A nanobody against an Azospirillum TetR family regulator

This site posed a problem of mixed chemistry. A helical surface rich in aspartates lay beside phenylalanine rings and a short, largely nonpolar loop, so a binder had to accommodate carboxylates, which are costly to strip of water, while covering hydrocarbon next door. The target was a TetR family transcriptional regulator from Azospirillum, and the binder was a nanobody. All structures and binding changes were computed, and nothing was measured in the lab.

Target sequence: MENSVRSERTRNAVLQAALTIIARDGPGRLTLDAIVKESGMSKGALLHHFRNKSAVLAALLAFQTEQFEEASRHFLAEHENALAYPQLAAQIDTLRQTLTRQRAIAFAVFAVVADNPDLLSSAREHSAGTVAKMKAEATDPDLALLRWAAARGLAVTELLGMCPLSQEDRDRLFDRLFDDDRWTGCQSSTL

Starting nanobody: QVQLQESGGGLVQAGGSLRLSCAASGTIGSVYYMGWYRQAPGKEREFVATITKGGRTNYADSVKGRFTISRDNAKNTVYLQMNSLKPEDTAVYYCAVIDLSGGPKTYWGQGTQVTVSS

Co-folded model of the target and the binder:
Amino acid sequence: MENSVRSERTRNAVLQAALTIIARDGPGRLTLDAIVKESGMSKGALLHHFRNKSAVLAALLAFQTEQFEEASRHFLAEHENALAYPQLAAQIDTLRQTLTRQRAIAFAVFAVVADNPDLLSSAREHSAGTVAKMKAEATDPDLALLRWAAARGLAVTELLGMCPLSQEDRDRLFDRLFDDDRWTGCQSSTL
Amino acid sequence: QVQLQESGGGLVQAGGSLRLSCAASGTIGSVYYMGWYRQAPGKEREFVATITKGGRTNYADSVKGRFTISRDNAKNTVYLQMNSLKPEDTAVYYCAVIDLSGGPKTYWGQGTQVTVSS
């Protein structure tokens, strides 16, 4: 049975077509018929994989989550042993990279998911797992969560086009959020 | 763009000591670690120790209590004091700068041989 390889290629073709449509025409122009036209596949082949637009959106969210997780895993594989709080560091770095490398995908998926709240439950479960790992490694879990929340706030506000900061300011703030010495050494230095 | 110059390797008997040094030059970002990795023949390069600009250290379990990492911020130089050396410590030791600013990059020195004879 070679359906899994063929299915994966078809699924990826649909997702790439959807991303092209979102980037070119905006997320409101995404329809199954537009995907058929963009990809060149039959409508029957598309419907075999995706019953409706919501199913395509769910797959786009899963794709963005996997890209985020892969970037995080790559960071950890290279740096985990060298860092005091590797899970937090991976999150901060991956959030920064989302702004520079995957903004269109993240923005499109994020904007559309807001119209379908059922798609958010999976993202909440993933985030809860990440939070648990960051708390488990931290000497001060609340401080780790504040640093993480600040990094997320910078990322989300920039993704939404609401961030008034320059790129230079954002880069400096991400560096500061990333620098363990600026957060864990402050009370030690008073001695 | 970062250049690393290692020194201090050599041949030593088991139970002996060596001190490695590494001077860094060039442009490094505002957030970085300096450290040491090692690679024995036929094995993957493995983490030994790191130190931050502020002096926070991290060690591999296999070297805790025997190795001490330190740095001189004015010279941008990191040191590895290796005591109670074992034949298992025989490897090429690499200095590293792990620059986390703007996206992580690791810079490597050319390596210095440490050989521990029994």

Numbering runs sequentially along each chain, without an antibody scheme. At the start, the nanobody's Val31 lay against the target's Asp175 and Asp179, and its Tyr33 touched Leu83 and hydrogen-bonded to Asp180. Framework residue Phe47 and CDR2 residues Thr50 and Asn58 met the target's loop at Asn81 and Ala82, while Thr52 and Gly54 bonded to Asp181. In CDR3, Leu100 covered the target's Phe178, and Pro104 rested on Phe75, His79 and Asp93. Each candidate was made from the current lead and compared with it.

The first candidate, R56I/L100V, was predicted to engage the target more tightly than the starting nanobody. In CDR2, Arg56 had bonded to the target's Thr184, whereas isoleucine lay against Asp180 and Asp181. Val100 kept the leucine's contact with Phe178. The binder's Ser30 gained a hydrogen bond to Asp175, while Tyr33 and Gly102 lost theirs. Compact, branched side chains may have fitted better, though neither mutation was tested alone. This became the current lead.

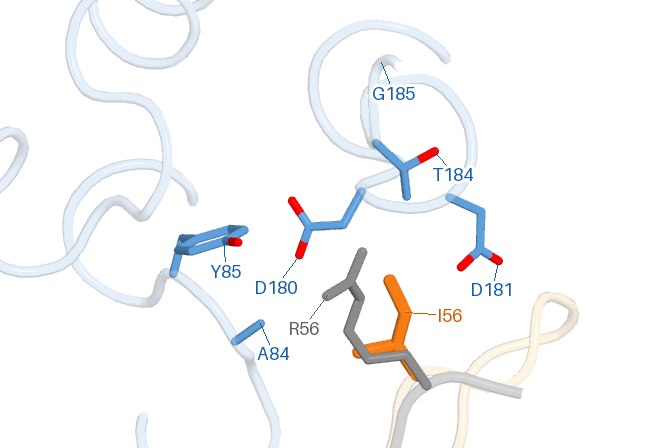
R56I near the target's Asp180, Asp181 and Thr184, with the old side chain gray, the new one orange and target residues blue. Throughout, dashed lines are the polar contacts of just the one model drawn; the discussion ignores those that don't recur across predictions.

Introducing I56K/I98E/P104Q severely compromised the predicted affinity. No reliable arrangement of the complex emerged, so there were no new contacts to inspect. The mutations had put charged or polar groups in place of Ile56 on the aspartates, Ile98 near His79 and Pro104 against Phe75, and the loss of so much nonpolar surface was a plausible cause.

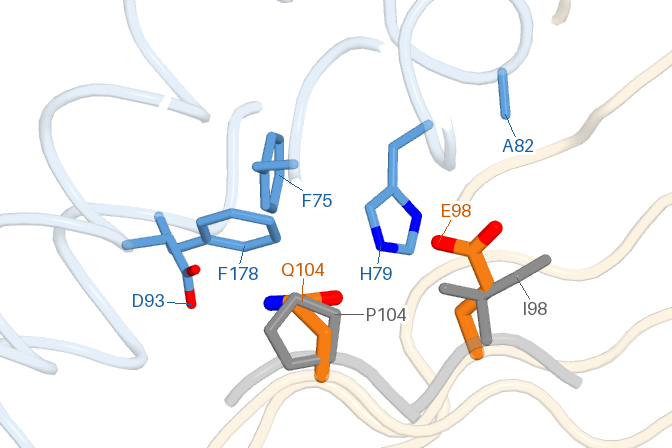
P104Q and I98E near the target's Phe75, His79 and Asp93.

The model estimated that T50Y/G54R/N58F greatly diminished binding, again without a dependable placement of the nanobody. In the lead, Thr50 bonded to the backbone of the target's Ala82, Gly54 bonded to Asp181 through its own backbone, and Asn58 only grazed the loop. Three large side chains may have crowded this face.

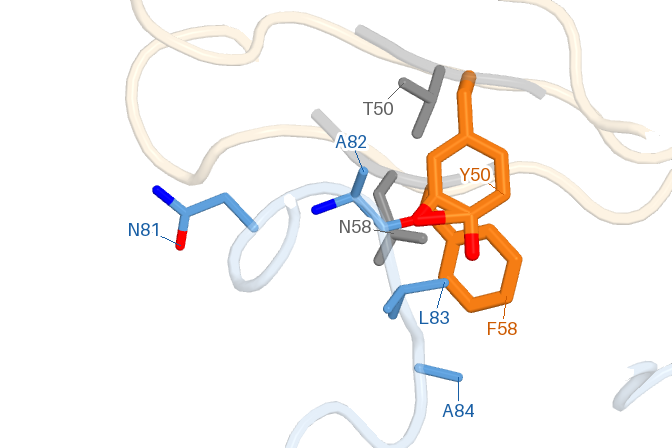
N58F and T50Y beside the target's loop from Asn81 to Ala84.

T50F/G54P pushed predicted binding sharply downward, and this complex could not be positioned with confidence either. Phenylalanine lacks the hydroxyl that Thr50 offered to the target's Ala82, and proline lacks the backbone NH with which Gly54 could donate to Asp181. Either loss might have mattered.

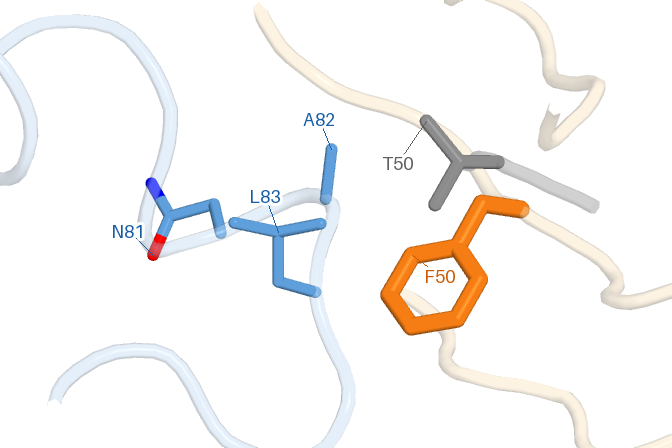
T50F beside the target's Asn81, Ala82 and Leu83.

With G54S/N58S, the modelled association seemed to deteriorate. Ser54 kept the backbone bond to the target's Asp181 and added a side-chain bond, while Ser58 remained as marginal as the asparagine. At Asp175, a bond from the binder's Gly102 replaced the one from Ser30. The contacts did not explain the decline, although glycine may permit a CDR2 turn that other residues strain.

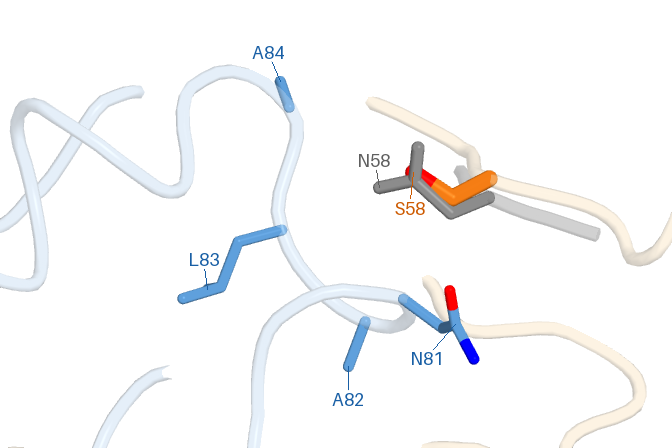
N58S facing the target's Asn81, Ala82, Leu83 and Ala84.

With V31Y/T50I installed, the nanobody was expected to be a far inferior binder. In CDR1, Tyr31 kept the valine's contact with Asp175 and bonded to the target's Arg182, but left Asp179. Ile50 still touched Ala82 yet could not bond to its backbone, which may have left a polar group covered and unpaired.

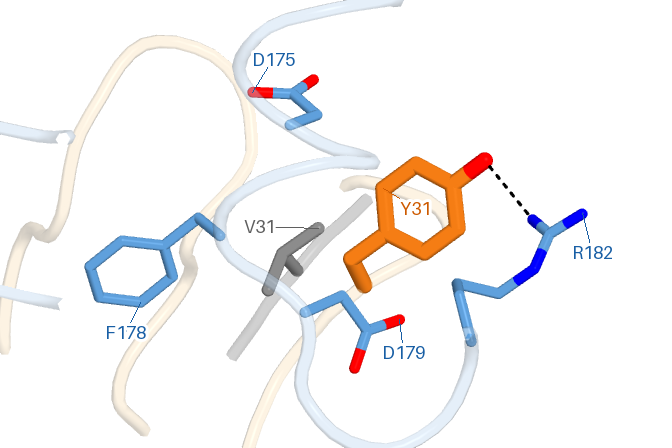
V31Y among the target's Asp175, Phe178, Asp179 and Arg182.

The binder bearing S30T/T50G was predicted to engage the target much less tightly than the current lead. Thr30 gave up the serine's bond to Asp175, and Gly50 lost both the bond and the packing at Ala82. The binder's Tyr33 picked up contact with Ala82 and its Ile98 with His79, apparently without making up the deficit.

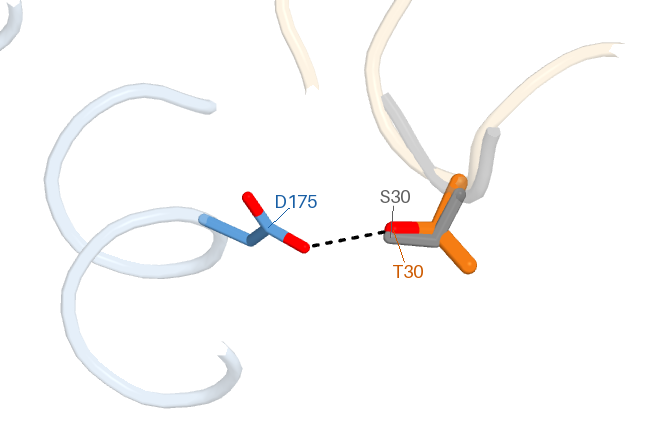
S30T next to the target's Asp175.

Introduced together, I98T/T106S roughly conserved the predicted affinity. Both CDR3 positions merely brushed the target's His79 before and after, which probably explained their tolerance. The binder's Tyr33 gained a bond to His79 and contact with Ala82, while Ser30 lost its bond to Asp175. The current lead was retained.

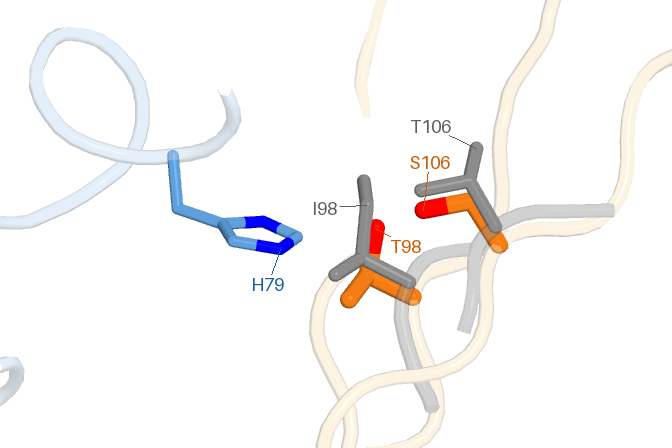
I98T and T106S near the target's His79.

By the model's estimate, K53R/N58M boosted binding. Where Asn58 had only skirted the target's loop, methionine settled against Ala82, Leu83 and Ala84, a natural match between a flexible nonpolar chain and small aliphatic groups. Lys53 had scarcely reached Asp181, and Arg53 bonded to it through the backbone, without a salt bridge. Either mutation could have helped, and both were carried into the new lead.

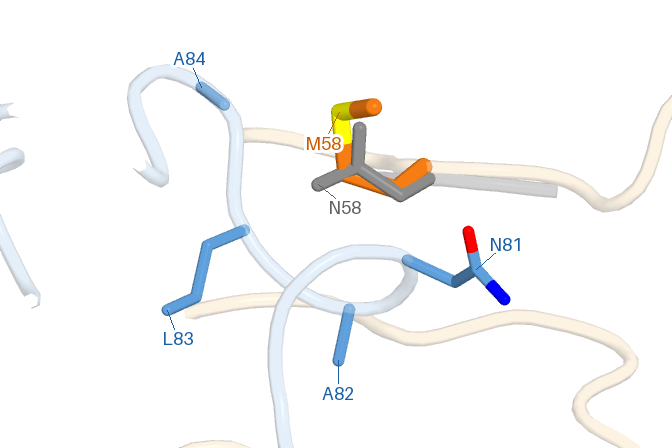
N58M alongside the target's Asn81, Ala82, Leu83 and Ala84.

V31Y/Y33M/P104R moved predicted binding downward. Tyr31 traded Asp175 for Phe178, and Met33 added Ala82 to the existing Leu83 contact. Arg104 formed a salt bridge with Asp93, but abandoned the proline's contacts with Phe75 and His79 and came close to the target's own Arg101. Lost packing and charge repulsion may have outweighed the ion pair.

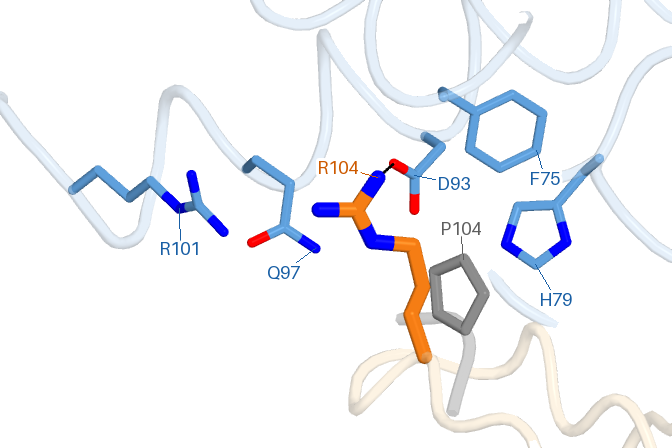
P104R among the target's Phe75, His79, Asp93 and Arg101.

With T50V/G54L, the computed association seemed to deteriorate badly. Valine has nearly the shape of threonine and still touched the target's Ala82, but the hydrogen bond was gone, and the binder's Met58 lost Ala82 as well. Leu54 kept the backbone bond to Asp181 and added packing. This pointed toward the Thr50 hydroxyl, although the simultaneous loss of glycine prevented a clean assignment.

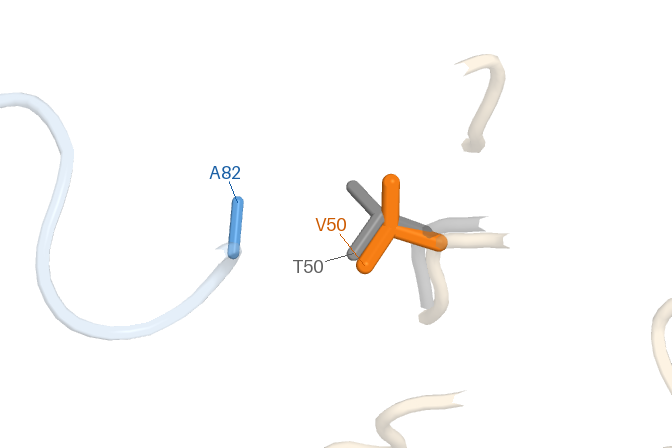
T50V beside the target's Ala82.

Installing Y33L/T52R/R53S gave what was predicted to be a much poorer binder. Arg52 replaced the threonine's hydrogen bond to Asp181 with salt bridges to Asp179, Asp180 and Asp181, which looked ideal on paper. However, Ser53 lost the backbone bond to Asp181, while Leu33 simply kept the Leu83 contact. The ion pairs may not have repaid the cost of dehydrating the charges and fitting in an arginine.

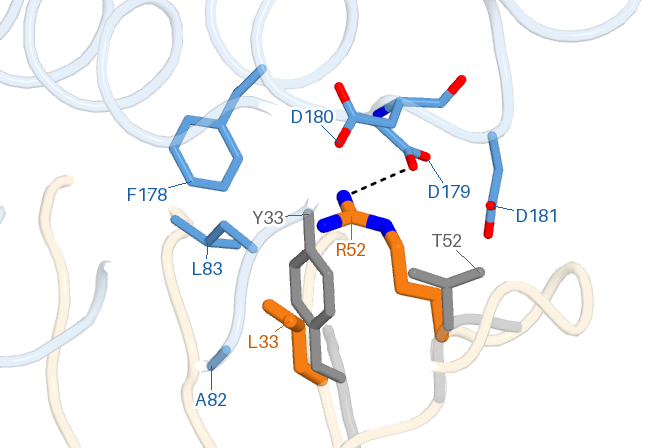
T52R and Y33L near the target's Leu83, Asp179, Asp180 and Asp181.

The nanobody bearing T52S/D99R/P104V engaged the target more tightly in the prediction than the current lead did. Ser52 preserved the bond to Asp181. Val104 kept the proline's contacts with Phe75, His79 and Asp93 and also reached Phe178, while the binder's Tyr33 gained Phe178 and its Ile98 closed onto His79. Position 99 made no lasting contact as either residue, though reversing its charge may have suited the acidic surface from a distance. Fuller coverage of the aromatic patch was a plausible explanation, but the mutations were not separated. All three entered the lead.

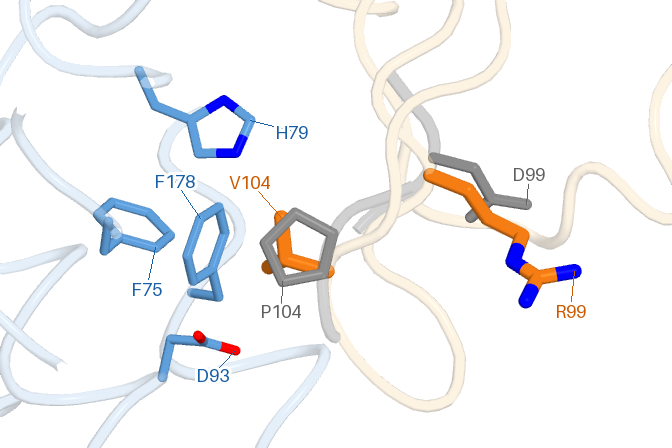
P104V and D99R, shown with the target's Phe75, His79, Asp93 and Phe178.

Bringing in I98E/S101N heavily compromised the computed affinity. Glu98 turned the isoleucine's packing on His79 into a hydrogen bond, and Asn101 lost the serine's faint contact with Asp175. The binder's Tyr33, Met58 and Val104 each shed a contact too. Threonine had been tolerated at position 98 in an earlier lead, so the trouble may have been a negative charge facing an acidic target.

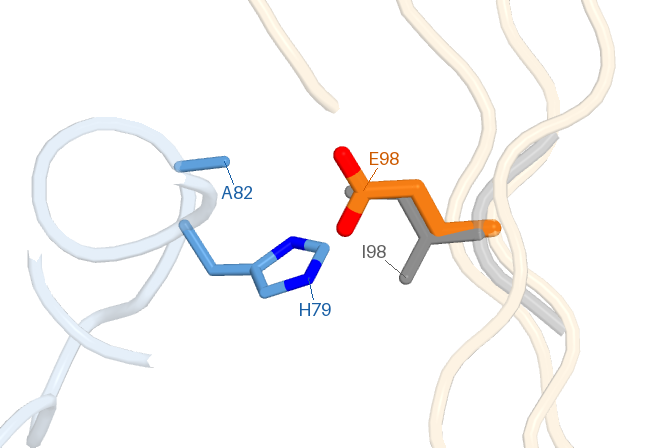
I98E near the target's His79 and Ala82.

The model estimated that G54F/S101R/G103H diminished binding substantially. Phe54 kept the backbone bond and lay against Asp181, but the two enlarged CDR3 residues remained peripheral, with the binder's Arg101 hardly reaching Asp175 and His103 only skimming Asp93, Arg96 and Gln97. Tyr33 exchanged its Phe178 contact for a bond to Asp180. Replacing two glycines may have distorted the loops for little return.

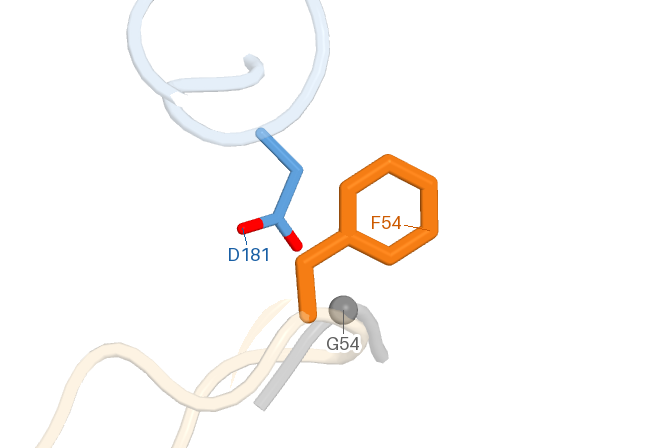
G54F next to the target's Asp181.

G54R/S101H/G102L shifted predicted binding downward. Arg54 kept its backbone bond and made further contacts with Asp181, Leu102 reached Asp171 where glycine had grazed Arg96 and Asp175, and His101 stayed marginal. The binder's Arg53 even gained salt bridges to Asp179 and Asp181. Yet Tyr33 left Phe178 for Asp180 and Ile98 came off His79, suggesting that the added polar contacts were worth less than the packing lost.

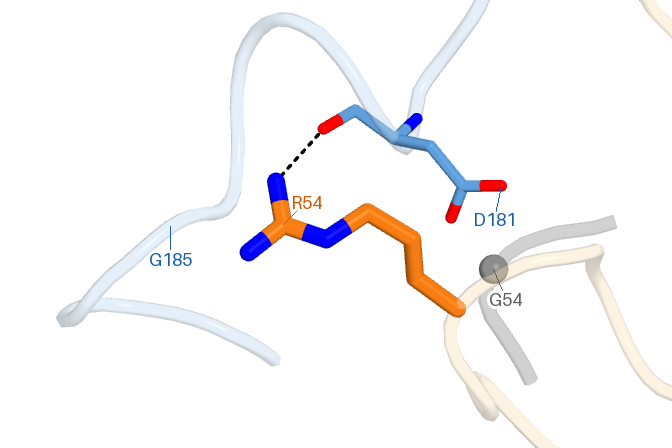
G54R near the target's Asp181 and Gly185.

With S52Y/V104F, the modelled association seemed to weaken. Tyr52 bonded to Asp180 and the backbone of Ala84 in place of the serine's bond to Asp181, while Phe104 touched the same residues as valine. The binder's Tyr33 lost Phe178, Arg53 lost its bond to Asp181, and Ile56 lost Asp180. The larger rings probably displaced their neighbours.

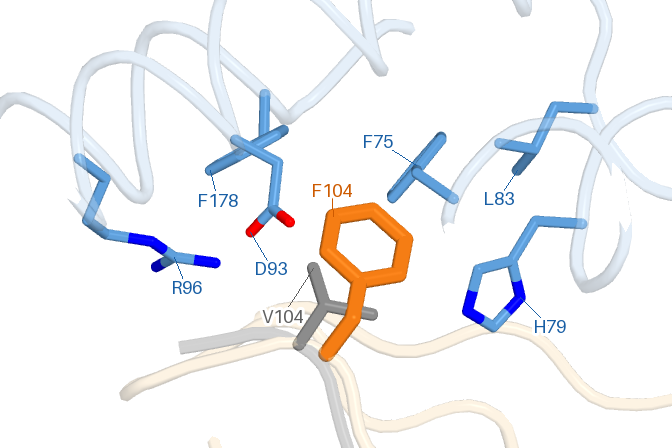
V104F among the target's Phe75, His79, Asp93 and Phe178.

The best design overall was therefore the lead carrying T52S/K53R/R56I/N58M/D99R/L100V/P104V. It was predicted to bind far better than the starting nanobody, with a confidently modelled interface.

Final nanobody: QVQLQESGGGLVQAGGSLRLSCAASGTIGSVYYMGWYRQAPGKEREFVATISRGGITMYADSVKGRFTISRDNAKNTVYLQMNSLKPEDTAVYYCAVIRVSGGVKTYWGQGTQVTVSS

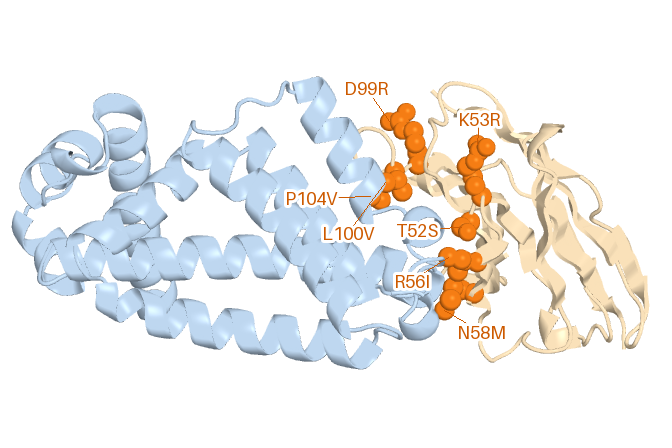
The whole final complex, with the target pale blue, the binder pale orange and side chains that differ from the start as orange spheres.

Because the mutations always came in groups, the preferences at single positions remained inferences. Over the target's Phe75, His79 and Phe178, the predictions favored moderate nonpolar side chains, namely the binder's Ile98, Val100 and Val104, supported by Tyr33. Along the loop from Asn81 to Ala84, they favored Phe47 and Met58 for packing and Thr50 for its small size and its bond to the Ala82 backbone. At the acidic stretch, they favored Ser52 and the backbones of Arg53 and Gly54 bonding to Asp181, flanked by Val31 and Ile56.

Every candidate that replaced Thr50 or Gly54 was predicted to bind worse, as were those with glutamate at 98, a bulky residue at 52, or glutamine, arginine or phenylalanine at 104. Extra salt bridges did not rescue any candidate that formed them. For all its aspartates, the predictions favored meeting this site with close nonpolar packing and a few well-placed hydrogen bonds.